User: The target is the bacterial Methylated-DNA-[protein]-cysteine S-methyltransferase DNA binding domain-containing protein.

Target sequence: MELTVEKKLKIDEIVVSIKWGEITQFGDIAEMVWGKRYCGSVVGKYLFSQRGREDYPWWRVVNRDNHPVASIEALSRLENEGHKMRNGRIVKEK

Starting nanobody, numbered sequentially along the chain: EVQLVESGGGVVQPGGSLRLSCVASRIDFSKSSFAWYRQTPGNQRDWLATIFQSDLIFYADSVKGRFTVSRDNAKNTVYLQMNSLRPEDTALYYCRDRGWSYWGQGTLVTVSS

Predicted complex (target, then binder):
């Protein structure tokens, strides 16, 4: 599945809507963009390429095991937003 | 742990309307995003709509214009208003907490003449 300009714009709209303290999964974004979850890796690669973008919370998107993309920056940002981390994955808070 | 309980399903004629409810507990509701899905026997769950904390809503093309999602943070409840129902809308309807992938048990909607 190739990433067209229209698909990038929709991914962007979704990602910028993820607020402080929220997370979303790559597969969830893929589902909203293509109707099916199987393009989650395409979303992940795109978001990785957007790491320098201002006001763009790429770090709030994680895989299905609640691991962020393997990035020390993502872990640090998530911890600053109040998430608890265990073994590189976000654990649910009460 | 997190509990999601769907209700409001039933039998309705084509062209009719139903409002489904999803009550969530043991979750910080106002900071959560939710999604609605449906499933027919032998098939994967189909995504229908997602509502974010920001009140931004995305719909699947198959239901856009007929289904409306809303939330009431005071009641910890997400709603799915279904209008202009068709026989192909017959399914078990689920809500889901998107941050933690928890599912409810579903509520059955049957659309038949």
């Amino acid at each position: 599945m190739e990433l067209t300009v229209e698909k990038k714009l929709k991914i962007d709209e979704i990602v910028v809507s993820i607020k402080w303290g929220e997370i979303t999964q790559f597969g969830d974004i893929a589902e909203m963009v293509w109707g099916k979850r199987y393009c989650g890796s395409v979303v992940g690669k795109y978001l990785f390429s957007q790491r320098g973008r201002e006001d763009y919370p790429w770090w709030r998107v994680v895989n299905r095991d609640n691991h962020p993309v393997a990035s020390i920056e993502a872990l640090s940002r998530l911890e600053n937003e109040g998430h608890k981390m265990r073994n590189g994955r976000i654990v649910k808070e009460k | 742990e997190v509990q999601l309980v769907e209700s409001g399903g039933g039998v309705v004629q084509p062209g009719g309307s139903l409002r489904l409810s999803c009550v969530a507990s043991r979750i910080d509701f106002s900071k959560s995003s939710f999604a609605w899905y449906r499933q027919t026997p032998g098939n994967q769950r189909d995504w229908l709509a997602t509502i974010f904390q920001s009140d931004l809503i995305f719909y699947a093309d198959s239901v856009k214009g007929r289904f409306t999602v809303s939330r009431d943070n005071a009641k910890n409840t997400v709603y799915l208003q279904m209008n202009s129902l068709r026989p192909e809308d017959t399914a078990l309807y689920y809500c889901r907490d998107r941050g933690w992938s928890y599912w409810g048990q579903g509520t059955l909607v049957t659309v038949s003449s």

Expert: Every structure and binding outcome here is a computed prediction, not a measurement.

User: What do the binder swaps R26L in CDR1 and F58G in CDR2 do together?

Expert: Computed binding stays about level, so the starting design remains the current lead. The swaps remove a positive charge and an aromatic ring, but neither version has a reliable placement on the target, leaving no contacts to compare.

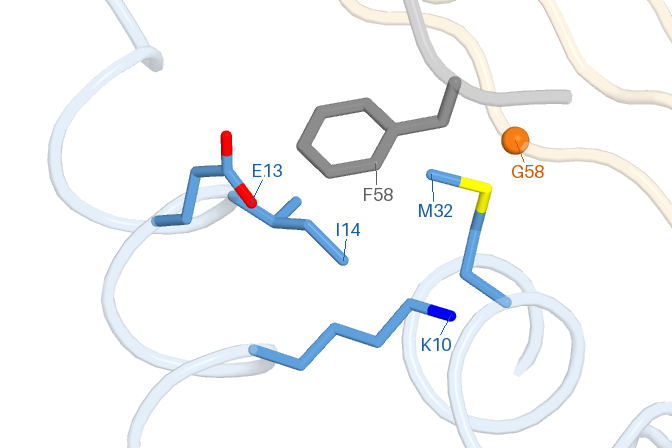
F58G near target K10, E13, I14 and M32, with the old side chain gray, the new one orange and target residues blue. Here and below, any dashes link polar atoms that lie close in one sampled model; a bond that most other predictions lack is treated as absent in the text.

User: What about S33T in CDR1?

Expert: The modelled interaction gets weaker, and the swap is dropped. Threonine keeps the hydroxyl and adds a methyl group, but with the binding position still uncertain, contacts cannot explain the decline.

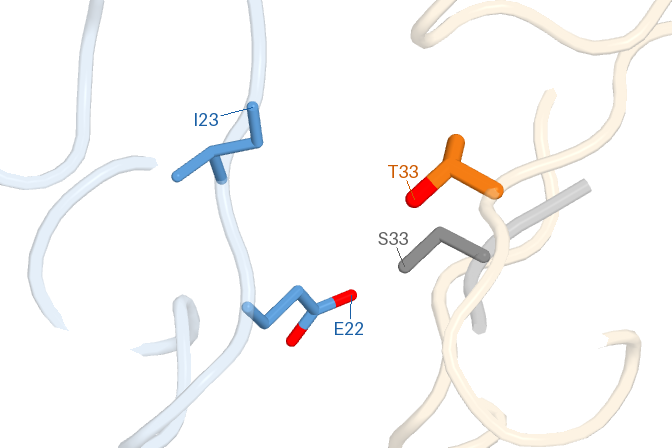
S33T with target E22 and I23.

User: How does the CDR2 pair F52Y and S54N fare?

Expert: It is predicted to diminish binding and is not kept. Both side chains grow and gain polar atoms. No dependable pose emerges, and this trial cannot separate their effects.

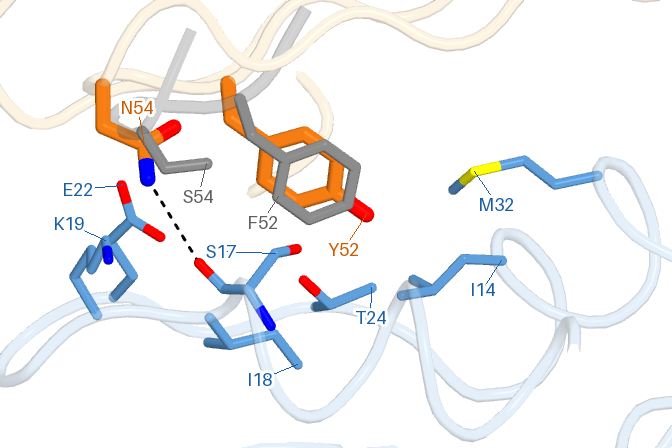
F52Y and S54N with target I14, S17, K19, E22 and M32 among the residues drawn.

User: And F52Y alone?

Expert: Computed binding goes down, so the binder keeps F52. One added hydroxyl is enough to lower the prediction without S54N. The ring may prefer nonpolar surroundings, though there is no trustworthy pose here to check that against.

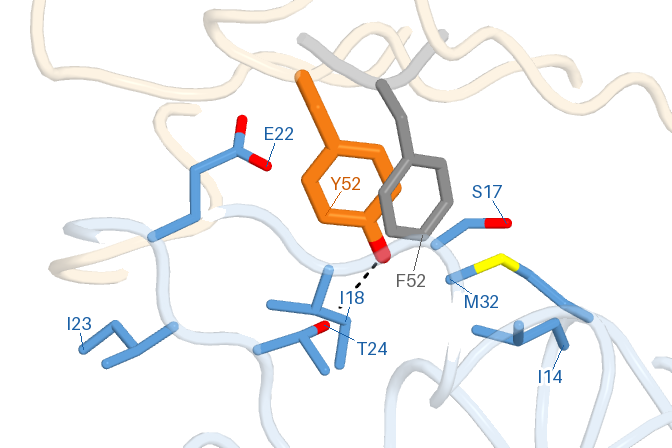
F52Y with target I14, S17, I18, E22, I23, T24 and M32.

User: What happens with Q53S in CDR2 plus G99S in CDR3?

Expert: The modelled interaction gets stronger, and this becomes the current lead. Where the binder had no clear placement, it now has one: its S53 hydrogen-bonds to target E22, and its S99 grazes target I23 and Q25.

A short hydroxyl side chain is a good partner for a carboxylate, and replacing glycine may steady CDR3. The swaps arrive together, so neither can take the credit alone.

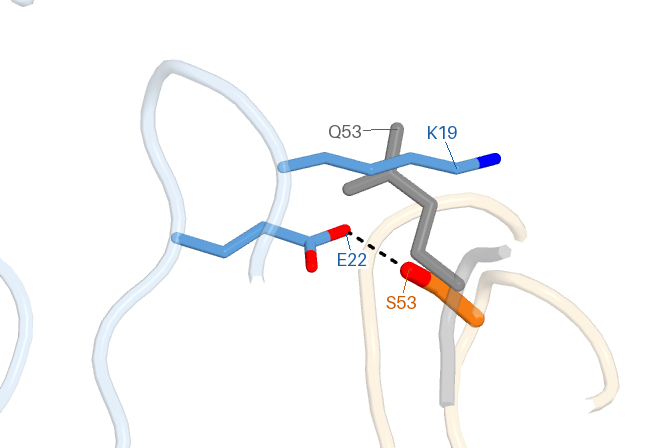
Q53S with target K19 and E22.

User: What does F58V in CDR2 do?

Expert: It is predicted to boost binding and joins the current lead. Binder F58 lies against target K10, E13, I14 and M32, whereas valine keeps only M32. Meanwhile, binder S54 gains contact with target S17, and binder L56 with target I14 and S17.

Trimming the bulky ring probably lets the rest of CDR2 settle against this helical surface. A residue that touches less can still serve the whole loop better.

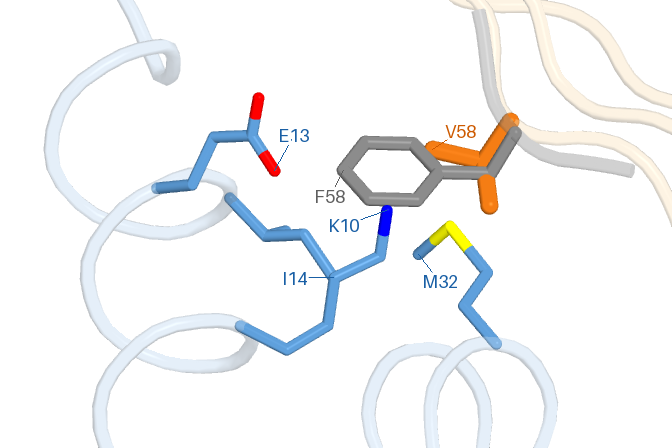
F58V with target K10, E13, I14 and M32.

User: How about S32Y in CDR1?

Expert: Computed binding goes down, and serine stays. Both side chains only skim target E22, so the large ring adds no evident interaction. The contacts leave the loss itself unexplained.

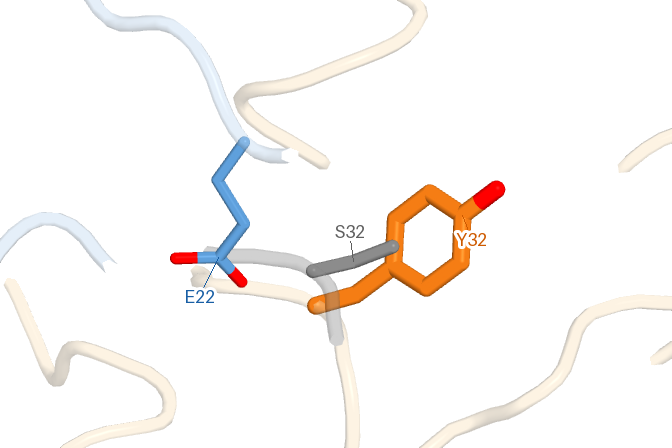
S32Y with target E22.

User: What comes of S99V in CDR3?

Expert: The modelled interaction is essentially unchanged, and the current lead keeps serine. Binder S99 just brushes target I23, while valine rests against it more fully. The two nonpolar side chains are a natural match, but the closer contact brings no net predicted benefit.

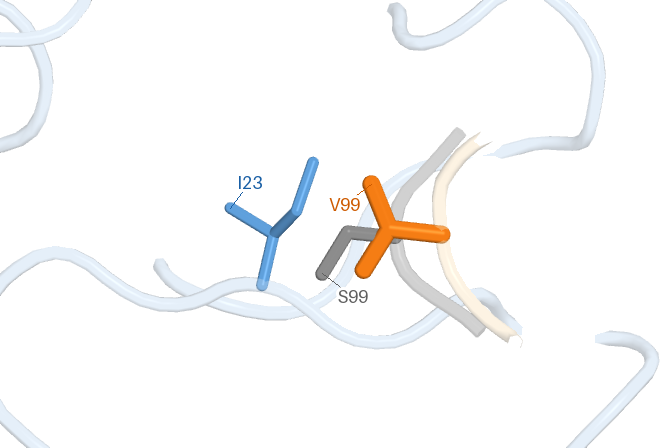
S99V with target I23.

User: And L56E in CDR2?

Expert: Computed binding goes down sharply, so the swap is discarded. Binder L56 nestles against target E13, I14 and S17; with glutamate, the binder no longer has a reliable pose. The likely reason is that a negative charge replaces a hydrophobic contact with target I14, right beside the equally negative target E13.

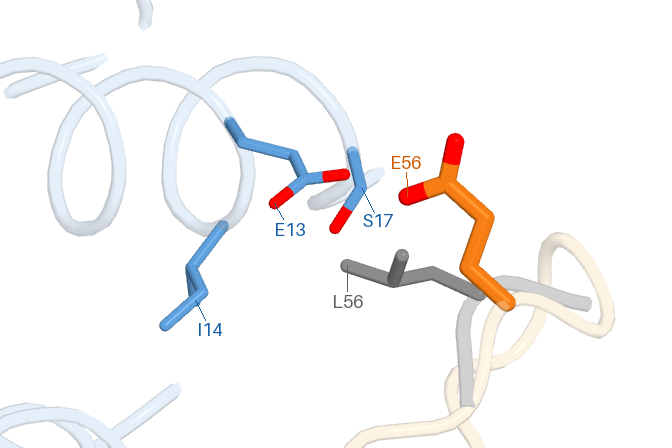
L56E, laid onto the earlier design's pose, with target E13, I14 and S17.

User: What is the effect of Y102M in CDR3?

Expert: Predicted binding hardly moves, and tyrosine is retained. Binder Y102 makes only glancing contact with target K92, and methionine has no consistent target partner. This position appears to lie at the rim, where losing the ring costs little.

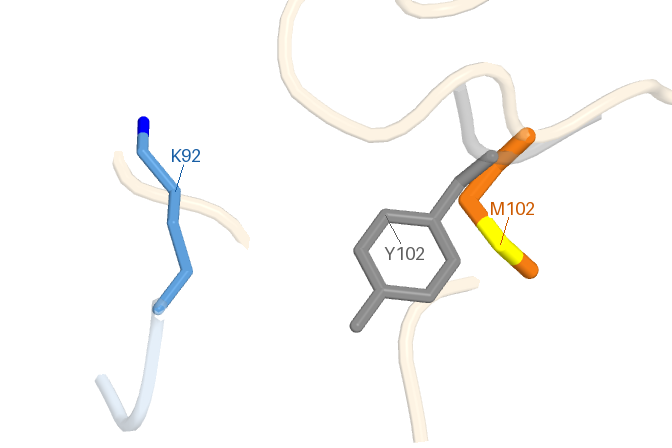
Y102M with target K92.

User: What if S32G in CDR1 is combined with L56I in CDR2?

Expert: The modelled interaction gets much weaker, and neither swap is kept. Before, binder S32 lightly touches target E22 and binder L56 sits against target E13, I14 and S17. Afterward, the placement is uncertain.

Isoleucine is hydrophobic too, but it branches closer to the backbone and may fit this spot poorly. Glycine could also loosen CDR1. Either change, or both, may be responsible.

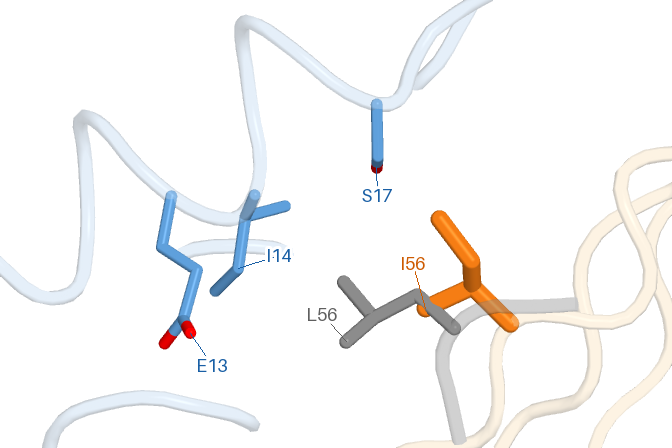
L56I with target E13, I14 and S17.

User: How does S54G in CDR2 turn out?

Expert: Computed binding holds roughly steady, leaving the current lead as it is. Binder S54 leans on target S17, while glycine gives that up for a faint touch on target K19. The serine's contact therefore seems dispensable in this design.

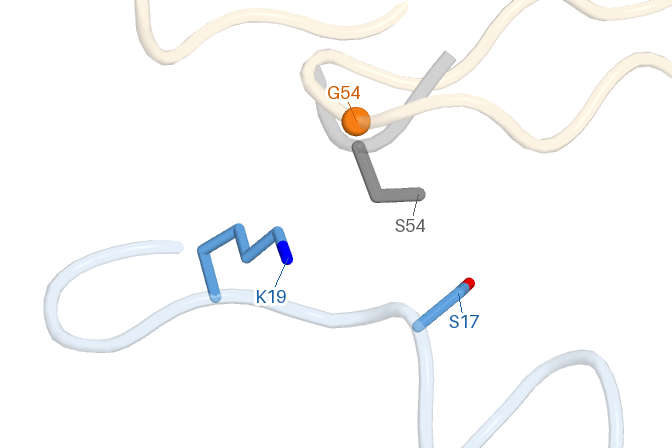
S54G with target S17 and K19.

User: What about T50V in CDR2 with S99G in CDR3?

Expert: The pair is predicted to diminish binding greatly and is set aside. Binder T50 presses on target M32 and binder S99 grazes target I23, but the variant has no dependable pose.

Valine has about the shape of threonine without its hydroxyl, while glycine restores the flexible residue of the starting design. Lost hydrogen bonding or a looser CDR3 could each matter, and the trial cannot distinguish them.

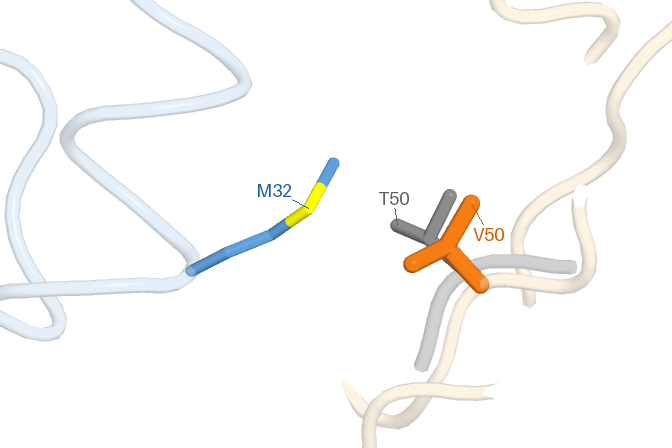
T50V with target M32.

User: What does V58N in CDR2 do?

Expert: Computed binding goes down, so valine stays. Asparagine keeps valine's contact with target M32 and even adds a hydrogen bond to target K10. A bond to a flexible surface lysine often earns little, and it probably fails to repay putting a polar amide beside methionine. With the F58V result, this suggests a compact, nonpolar side chain suits the site.

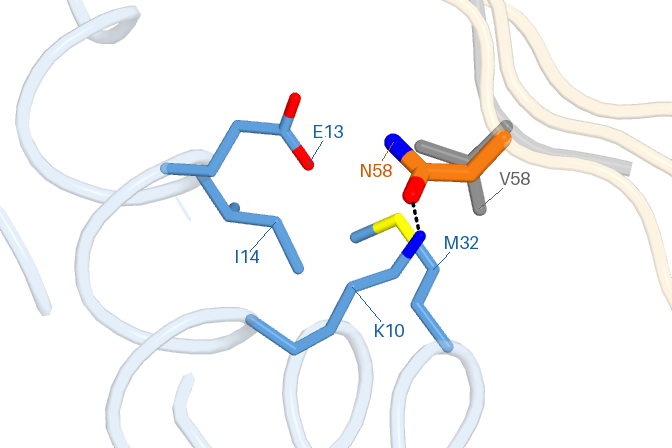
V58N with target K10, E13, I14 and M32.

User: And I27L in CDR1 together with S54T in CDR2?

Expert: The modelled interaction weakens, and both are left out. Binder position 27 has no lasting target contact with either side chain. At binder position 54, threonine keeps target S17 and also reaches target K19. That wider contact does not account for the decline, which could come from either swap.

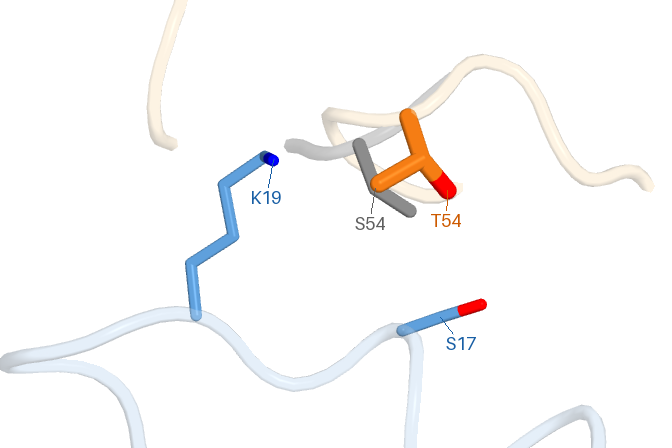
S54T with target S17 and K19.

User: What happens with S32A in CDR1?

Expert: There is no appreciable change in computed binding, and the current lead stands. Alanine loses the binder serine's slight contact with target E22, so the hydroxyl seems to contribute little.

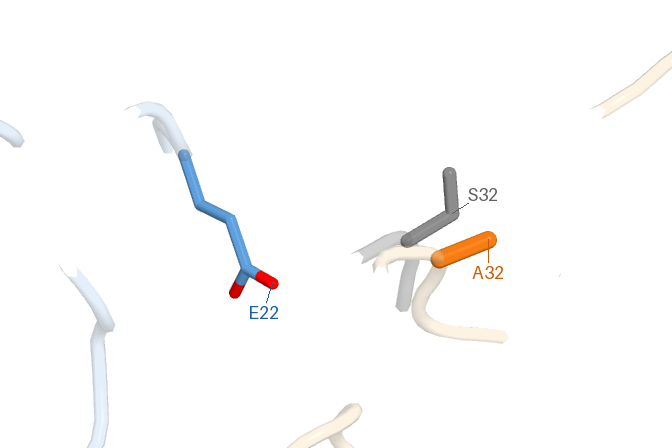
S32A with target E22.

User: How does R98L in CDR3 fare?

Expert: Computed binding goes up a great deal, making this the current lead. Binder R98 lies against target D28 and forms salt bridges with target D28 and E31, but it also sits close to the positive target R37. Leucine only brushes target Q25 and D28, and binder S99 gains a backbone hydrogen bond to target N66.

Relieving the repulsion and letting CDR3 settle differently plausibly outweighs the lost salt bridges. A charged residue has to be judged by all its neighbors, including those of the same sign.

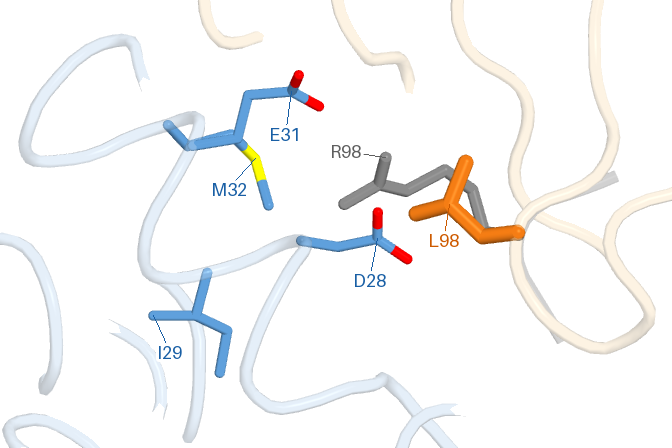
R98L with target D28, I29, E31 and M32.

User: What about F34Y in CDR1 plus S54G in CDR2?

Expert: Together they are predicted to diminish binding, so neither is carried forward. Binder position 34 has no stable target contact before or after, and glycine again trades target S17 for a light touch on target K19. Elsewhere, binder S99 loses its backbone hydrogen bond to target N66, and binder W100 loses contact with target V91.

S54G alone was about neutral, which points toward F34Y disturbing CDR3 indirectly. That trial preceded R98L, however, so the attribution is tentative.

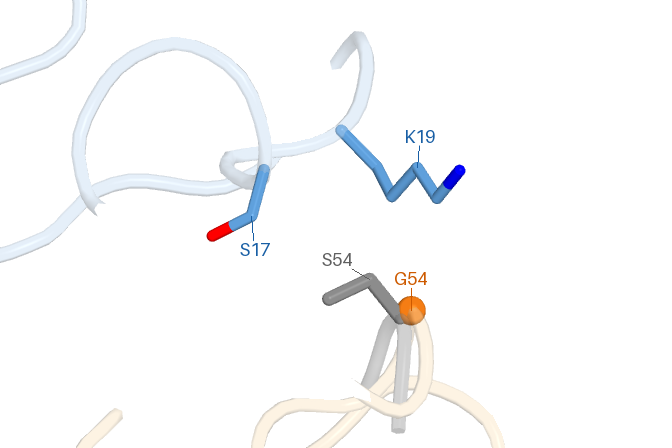
S54G with target S17 and K19.

User: What does S32Y in CDR1 do now that the binder carries L98?

Expert: The modelled interaction gets weaker here too, and serine remains. Binder S32 has no regular target contact in this design, and tyrosine only skims target E22. Binder Y102 gains a hydrogen bond to target K92, but binder S99 loses its backbone bond to target N66.

That exchange may be unfavorable, although the earlier S32Y decline came before the N66 bond appeared. More generally, this binder position seems to tolerate alanine better than a bulky ring.

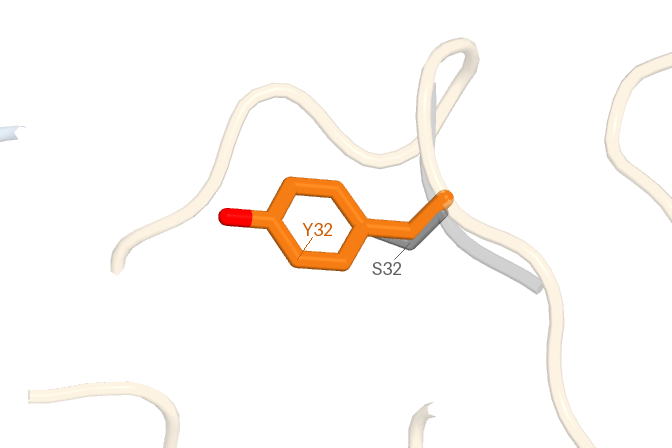
S32Y, with no target residue close enough to be drawn.

User: Which design is best overall?

Expert: The one carrying Q53S, F58V, R98L and G99S. Its computed binding is far stronger than that of the starting design, and its interface is predicted with confidence.

Final sequence: EVQLVESGGGVVQPGGSLRLSCVASRIDFSKSSFAWYRQTPGNQRDWLATIFSSDLIVYADSVKGRFTVSRDNAKNTVYLQMNSLRPEDTALYYCRDLSWSYWGQGTLVTVSS

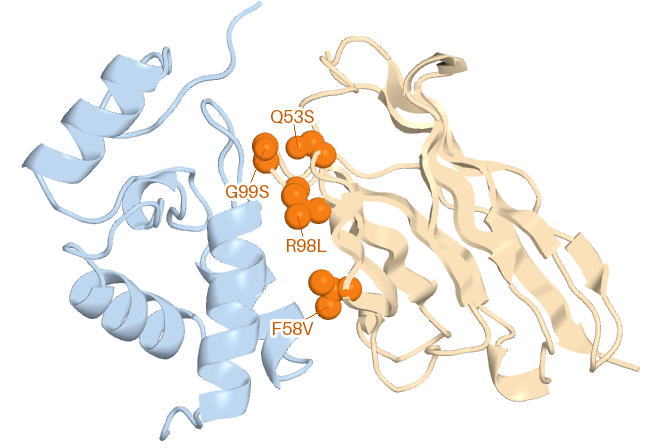
The whole final complex, with the target pale blue, the binder pale orange and side chains that differ from the start as orange spheres.

User: What does this target want from a binder?

Expert: The predictions favor a snug, largely nonpolar cover over target I14 and M32. Binder F52 touches both, binder W47, T50 and V58 surround M32, and binder L56 rests on target E13, I14 and S17, with binder S54 also at S17. In the binder, they favor phenylalanine at 52, leucine at 56 and a compact hydrophobic residue at 58.

Polar contacts border that patch. Binder S53 hydrogen-bonds to target E22, which binder K31 also touches. Binder Y37, in the framework, hydrogen-bonds to target E31, and binder R96 forms a salt bridge with target D28 despite being near target R37. In CDR3, the favored design has uncharged leucine at 98, S99 against target I23 with a backbone bond to target N66, and the broad ring of W100 on target I90, V91 and K92. Several of these residues are never swapped, so their value is inferred from the modelled structure alone.

On the binder, the predictions argue against glutamate at 56, arginine at 98, tyrosine at 32 or 52, and phenylalanine or asparagine at 58. They also urge caution with the pairs S32G with L56I and T50V with S99G. Above all, they favor swaps that let the neighboring residues fit over swaps that merely add a contact.